The target is a bacterial capsule synthesis protein CapA domain-containing protein.

Target sequence: MHVRRRNDRERNRPGVSLLEDFSEKTINLIGEKVKKLKKKGDVLVISIHWGKNWGYGVPAEQREFAQRLIDEAGVDIIHGHSSHHVKGIEVYRGKLIIYGCGDFMNDYEGIVGHKEFRPDLTLMYFVSMDPSSGKLTSLRMTPMQIKYFRLNYALREGELWMAETLSREGKEFGTRADALEDNTLGLECN

Starting binder: MEIEIVIFAIPPSEEIEIASDGEILRLKVKDRSGNEYEIEQDFSTGYIRIRKNGEVIFEQREL

Here is the predicted structure of the unmutated complex.
């Protein structure tokens, strides 16, 4: 297991890289960091804060950037965050891209007024892959719900809402989520 | 616009558990030898910790 804090030209929070945009220059900078860190056989996970706190949209330039991280920068799994709710899931050339997740722990008083996104719901992701290629073999997810300042398993209503939402938002990526009988969701690709 | 990233190079494994919110990322990984790794990263503070079979093997702390 190997974790690298990366440095950048601007540092207000140690351990975090601040990058300016979705440009080819940014992709190349990430690729150089990955090349120095990634050993043969490693699975490269990037945790990336991008996009808006609210809204399901994934702009074309954000999607192209994600795909190029996989194609050009040696990335195998992209875990995107910033949204206070889940967003769509893409499987690109067999590699997992999560464009947004919900909050796993929160004590926000400021989340009021965006209830249609269900910021009380989030997911735990159980990623199975072929370690030789980094390609996804299955994705199972457990819907969770924040209630009374505690994280709980979601009720069936929340599970069904999550499956429907992931399927709606995954349609442009060719993915859907099916609610299973064991309180999990399974990702399916077209 | 600003993009914040952290990258993790994970040894060969068949399963990764990911749980995260807007501030904390948790990864759980079981390698092919049966070692269990737990990675915690807090974007708001820059804190990173890795445990192998329950023992801390890496920790980066900010106050």
């Amino acid at each position: 297991m190997h974790v690298r804090r990366r440095n950048d030209r601007e540092r207000n929070r140690p351990g975090v890289s601040l990058l300016e945009d979705f440009s080819e220059k940014t992709i190349n900078l990430i690729g150089e960091k990955v090349k120095k860190l990634k050993k043969k056989g490693d699975v490269l996970v990037i945790s990336i804060h991008w996009g808006k706190n609210w809204g399901y949209g994934v702009p074309a330039e954000q999607r192209e950037f994600a795909q190029r991280l996989i194609d050009e920068a040696g990335v195998d799994i992209i875990h995107g965050h910033s949204s206070h709710h889940v967003k769509g899931i893409e499987v690109y050339r067999g590699k997992l891209i999560i464009y947004g997740c919900g909050d796993f722990m929160n004590d926000y008083e400021g989340i009021v007024g965006h209830k249609e996104f269900r910021p009380d719901l989030t997911l735990m992701y159980f990623v199975s892959m072929d370690p030789s290629s980094g390609k996804l073999t299955s994705l199972r997810m457990t819907p969770m719900q924040i209630k009374y300042f505690r994280l709980n398993y979601a009720l069936r209503e929340g599970e069904l809402w999550m499956a429907e939402t992931l399927s709606r938002e995954g349609k442009e990526f060719g993915t859907r989520a099916d609610a299973l009988e064991d309180n999990t969701l399974g990702l399916e690709c077209n | 616009m600003e993009i914040e990233i952290v990258i993790f190079a994970i040894p060969p494994s068949e399963e990764i558990e990911i749980a995260s919110d807007g501030e904390i990322l948790r990864l759980k990984v079981k390698d092919r030898s049966g070692n269990e790794y737990e990675i915690e990263q807090d974007f708001s503070t820059g804190y990173i910790r890795i445990r192998k079979n329950g023992e801390v093997i890496f920790e980066q702390r900010e106050l």

All structures and binding outcomes here are computed predictions, and none has been measured.

Q: The binder's Asp21, in its second strand, rests on target Phe104. Does changing Asp21 to Ile gain or lose predicted affinity?

A: It gains. Ile21 keeps the contact, and a hydrocarbon side chain probably suits the aromatic ring better than a carboxylate does. This mutant becomes the template, the design that further substitutions build on.

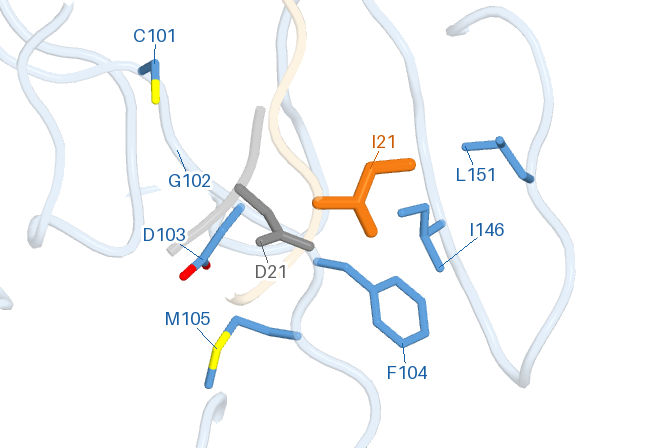
Asp21 to Ile near target Phe104 and Leu151, with the old side chain gray, the new one orange and target residues blue. Dashes in these pictures mark polar contacts in a single prediction; the discussion ignores those that don't recur across predictions.

Q: Loop residue Glu2 touches target Leu18, while Glu15 in strand two grazes target Phe126, Val127 and Ser128. How do Glu2 to Ile and Glu15 to Arg affect predicted binding?

A: Unfavourably, so the template stays. Ile2 still meets Leu18, Arg15 remains peripheral, and binder Glu17 loses target Met124. The contacts offer no clear cause.

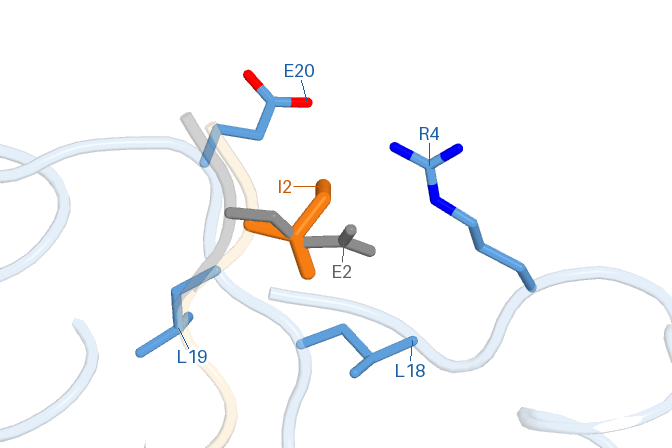
Glu2 to Ile near target Leu18, Leu19 and Glu20.

Q: The binder's terminal Met1 touches target Phe22. In strand one, Glu4 forms a salt bridge with target Arg13, touches Val16 and Leu18, and pairs its backbone with His49. Do Met1 to Phe and Glu4 to Arg leave predicted binding unchanged?

A: No, it goes down. Phe1 adds target Glu20 and Asp21, and Arg4 adds a hydrogen bond to His49 but gives up the salt bridge. Either substitution could be responsible.

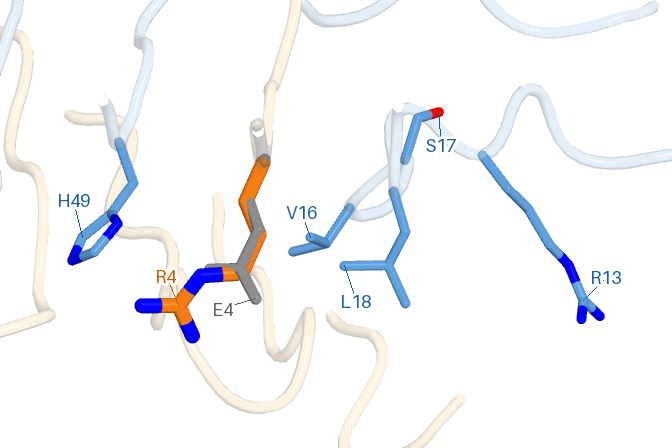
Glu4 to Arg near target Arg13, Val16, Leu18 and His49.

Q: Ile39, in binder strand four, has no consistent target contact. Does Ile39 to Met weaken or strengthen predicted binding?

A: It weakens it. Met39 reaches the target's Met1, but the binder shifts position. Losing a branched, strand-favouring residue may unsettle its sheet.

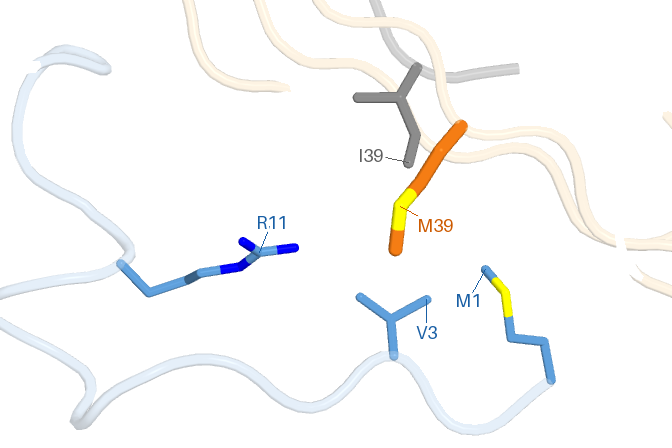
Ile39 to Met near target Met1, Val3 and Arg11.

Q: In strand one, Val6 touches target Val16 and pairs with the Ser47 backbone, while Ile10 touches and pairs with target Val43. Do Val6 to Thr and Ile10 to Leu gain or lose predicted affinity?

A: They gain, and both enter the template. The backbone bonds survive, Thr6 hydrogen-bonds to the target's Gly15 backbone, and Leu10 settles against target Val45. The new bond or a better hydrophobic fit could explain it.

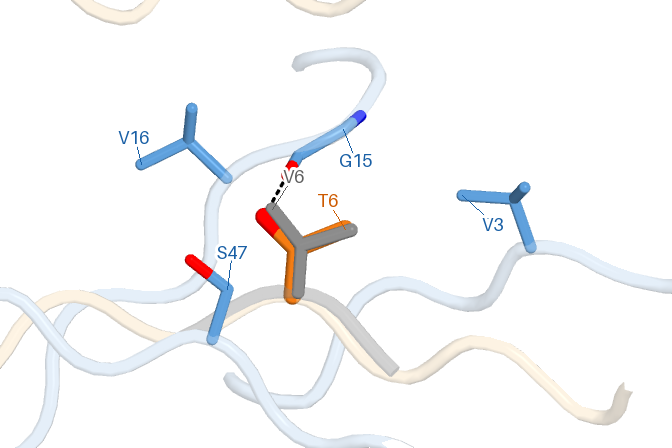
Val6 to Thr near target Gly15, Val16 and Ser47.

Q: Loop residue Glu14 makes a backbone bond to target Met129 and touches Pro131, while Arg61, in the binder's tail, has no regular partner. What is the predicted effect of Glu14 to Val with Arg61 to Tyr?

A: Binding suffers. Val14 loses the backbone bond and only brushes Pro131, and Tyr61 finds no partner either. The entry to strand two may have loosened, though neither substitution is tested alone.

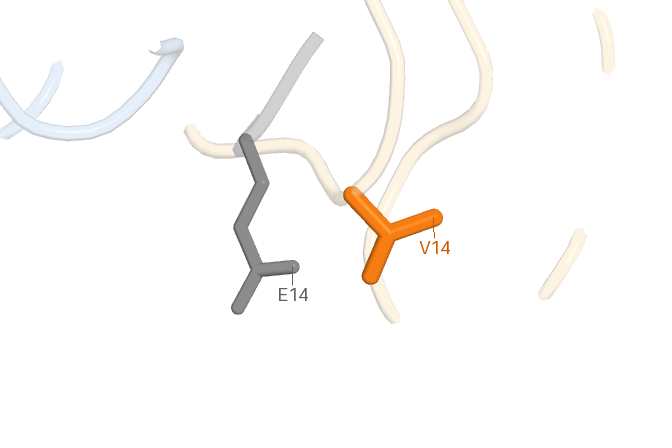
Glu14 to Val, with the old binder laid onto the new pose and no target residue close enough to draw.

Q: Gln60, in binder strand six, lies against target Pro14. Does Gln60 to Glu leave predicted binding unchanged?

A: Yes, roughly, so the template stands. Glu60 forms a salt bridge with target Arg4 while binder Glu62 loses one with Arg13, perhaps an even trade.

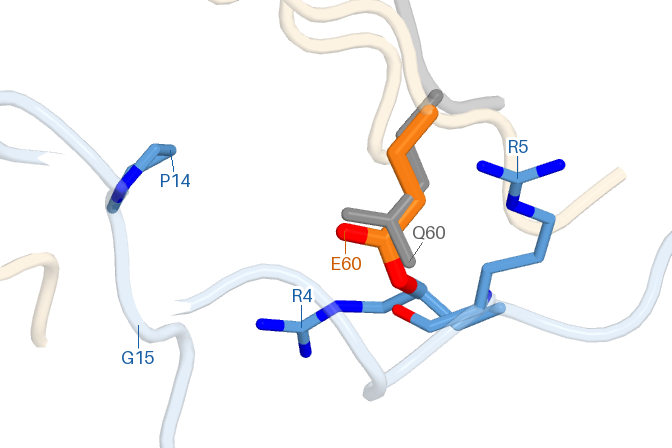
Gln60 to Glu near target Arg4 and Pro14.

Q: Loop residue Gly22 skims target Asp103 and Phe104, and Ile50 in strand five makes no lasting contact. Do Gly22 to Ala and Ile50 to Met weaken or strengthen predicted binding?

A: They weaken it. Ala22 gains a backbone bond to Asp103 and Met50 reaches target Asn12 and Pro14, but binder Thr6 loses its side-chain hydrogen bond. As at position 39, methionine may support the sheet less well than isoleucine.

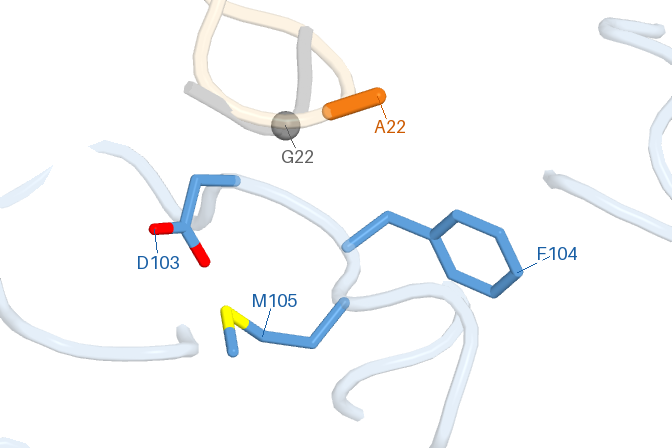
Gly22 to Ala near target Asp103, Phe104 and Met105.

Q: Glu2 now only brushes target Leu18 to Glu20 and His49, and loop residue Ser13 grazes target Val43, Met129 and Pro131. Do Glu2 to Ala and Ser13 to Val gain or lose predicted affinity?

A: Neither, and the template is kept. Ala2 touches Leu18, and Val13 stays as loosely engaged as the serine. Both positions seem marginal.

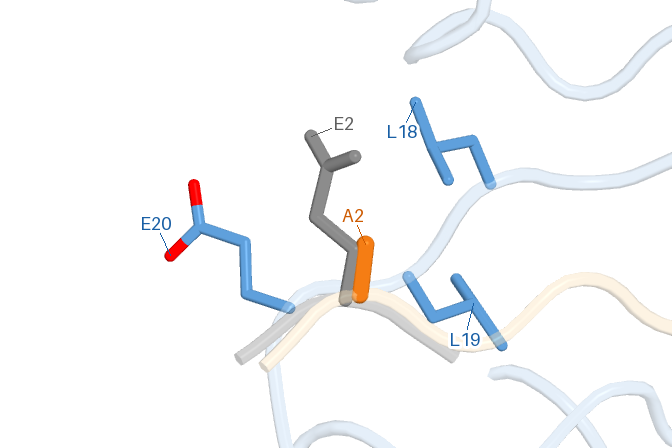
Glu2 to Ala near target Leu18, Leu19 and Glu20.

Q: Ala9, in strand one, sits against Leu37 on a target helix. How does Ala9 to Pro affect predicted binding?

A: It suffers badly. Pro9 leaves Leu37 and just grazes target Asp42, the binder moves, and its Ile3 loses a backbone bond to target Leu19. Proline has no amide hydrogen and restricts the backbone, so it probably distorts the strand.

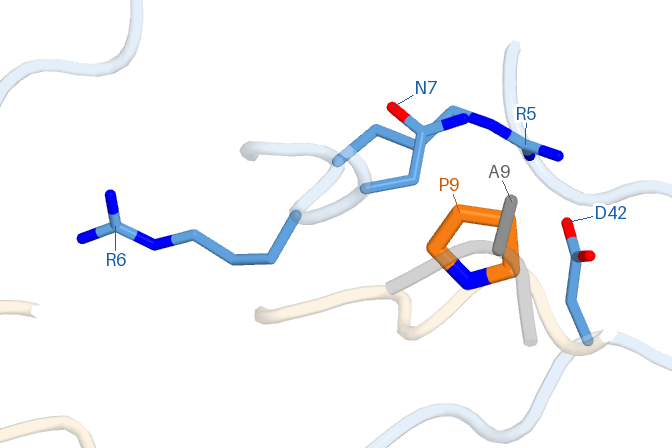
Ala9 to Pro near target Arg6 and Asp42, with the old binder laid onto the new pose.

Q: In the current template, Glu4 touches target Leu18 and pairs with the His49 backbone. Does Glu4 to Arg alone leave predicted binding unchanged?

A: Yes, about unchanged, and it is not adopted. Arg4 keeps the pairing, touches target Val16 and adds a hydrogen bond to His49. The earlier decline may therefore reflect Phe1, or the salt bridge that template had to lose.

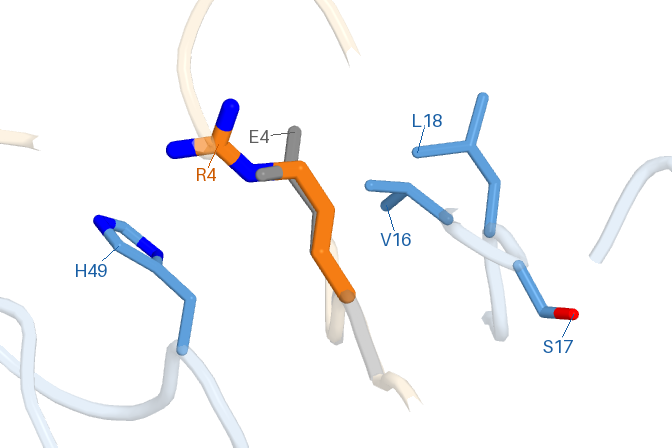
Glu4 to Arg near target Val16, Leu18 and His49.

Q: Leu10 pairs with target Val43 and touches Val45, while Glu17 in strand two lies on target Met124 and Phe126. Do Leu10 to Ser and Glu17 to Gln weaken or strengthen predicted binding?

A: They weaken it sharply, leaving no reliable bound structure to inspect. Glutamine resembles glutamate in shape, so the likelier cause is small, polar serine replacing a hydrophobic anchor.

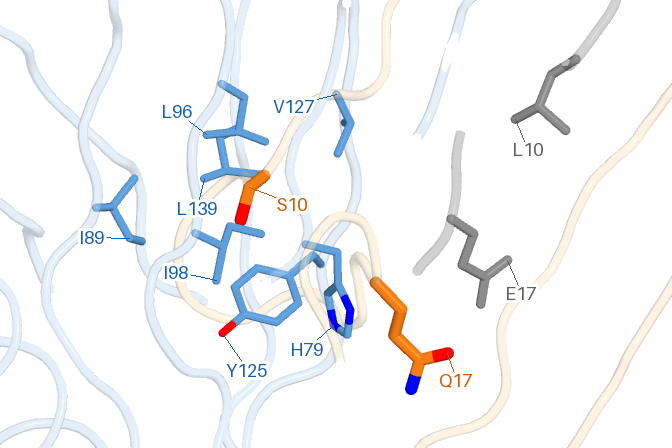
Leu10 to Ser and Glu17 to Gln, with the mutant laid onto the earlier pose near target His79, Tyr125 and Val127.

Q: Glu2 still sits at the fringe, beside target Leu18 to Glu20 and His49. Does Glu2 to Lys gain or lose predicted affinity?

A: Neither, so the template holds. Lys2 touches Leu18, as isoleucine and alanine did, and charge seems to matter little here.

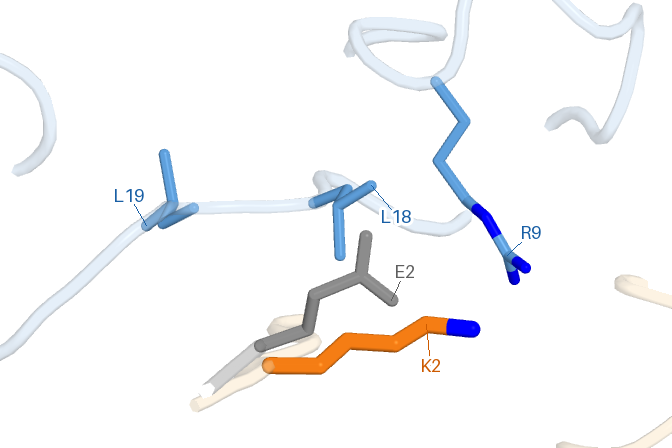
Glu2 to Lys near target Arg9, Leu18 and Leu19.

Q: Thr6 hydrogen-bonds to target Gly15 and pairs with Ser47, and Glu17 touches target Met124 and Phe126. What is the predicted effect of Thr6 to Val with Glu17 to Leu?

A: Neutral, and neither is kept. Val6 retains the pairing and returns to target Val16, while Leu17 holds only Phe126. Unless the effects cancel, neither the threonine hydroxyl nor the glutamate charge is essential, which points again to Ser10 in the earlier collapse.

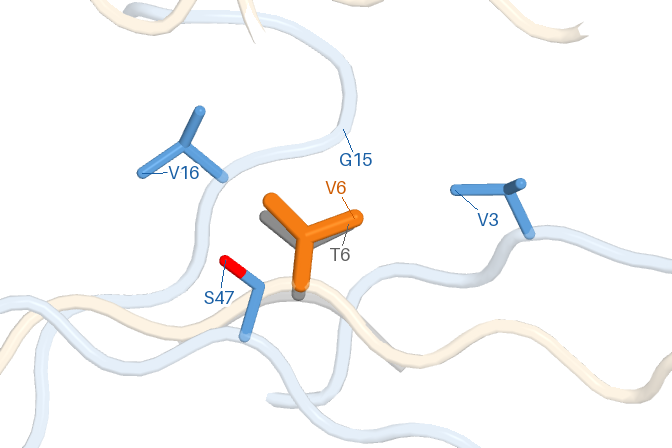
Thr6 to Val near target Gly15, Val16 and Ser47.

Q: Ile3, in strand one, pairs with target Leu19 and touches Asp21 and Phe22, while Gly22 skims target Asp103 and Phe104. Do Ile3 to Leu and Gly22 to Trp leave predicted binding unchanged?

A: Yes, essentially, and the template stays. Leu3 adds target Phe65. Trp22 makes backbone bonds to Asp103 and Phe104 and reaches target Asn106, Ile146 and Leu151. Position 22 appears to have room, but the extra contacts bring no clear benefit.

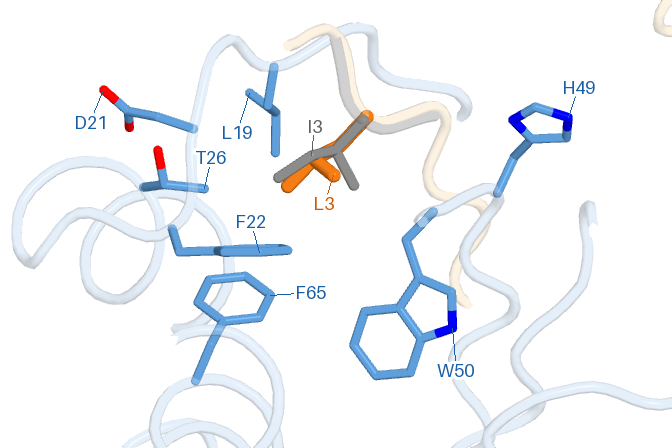
Ile3 to Leu near target Leu19, Phe22 and Phe65.

Q: Ile5, in strand one, pairs with target Ser17 and touches Leu19, Ile30, Ile46 and Ile48. Ser20, in strand two, grazes target His79, Cys101 to Asp103, and Thr122. Do Ile5 to Ala and Ser20 to Gln weaken or strengthen predicted binding?

A: They strengthen it, and both are kept. Ala5 retains only Ile46 and Ile48, while Gln20 hydrogen-bonds to His79 and lies against target His81 and Cys101. The longer polar side chain plausibly fills a site that serine hardly reaches, though alanine may also relieve crowding.

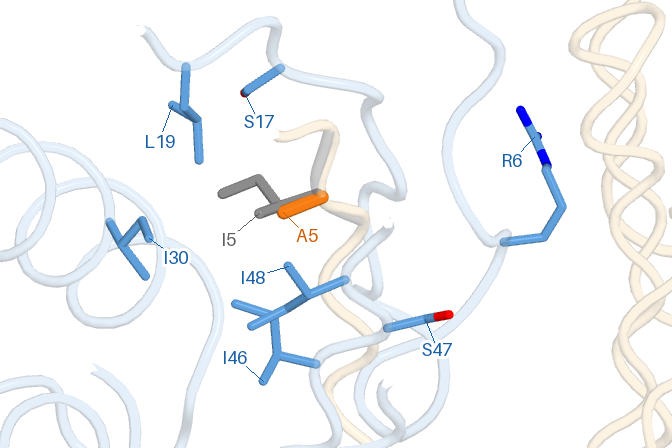
Ile5 to Ala near target Ser17, Leu19, Ile46 and Ile48.

This mutant is the best overall, with a confidently modelled interface and far better predicted binding than the start. It carries Ala5, Thr6, Leu10, Gln20 and Ile21.

Final binder: MEIEATIFALPPSEEIEIAQIGEILRLKVKDRSGNEYEIEQDFSTGYIRIRKNGEVIFEQREL

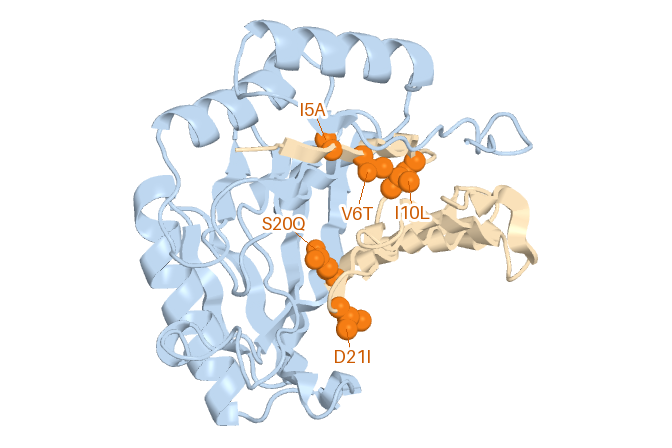
The final complex, with the target pale blue, the binder pale orange and side chains that differ from the start as orange spheres.

The predictions favor a binder that pairs two strands with the target's own. Binder positions 3 to 10 run along target Leu19, His49, Ser47, Val45 and Val43, while positions 14 to 18 pair with target Met129, Val127 and Tyr125. Hydrophobic side chains at binder positions 3, 7, 10, 16 and 18 cover this largely nonpolar surface. Alanine suffices at 5 and 9, and threonine or valine fits at 6. The best design also places glutamine at 20, bonding to the target's His79, and isoleucine at 21, near its Phe104 and Leu151.

The models disfavor proline at binder position 9 and methionine at 39. With less certainty, since these came in pairs, they also disfavor serine at 10, valine at 14 and methionine at 50. Changing charge at 2, 4 or 60 brings no predicted gain, so intact strand pairing and well-fitted side chains appear to matter most.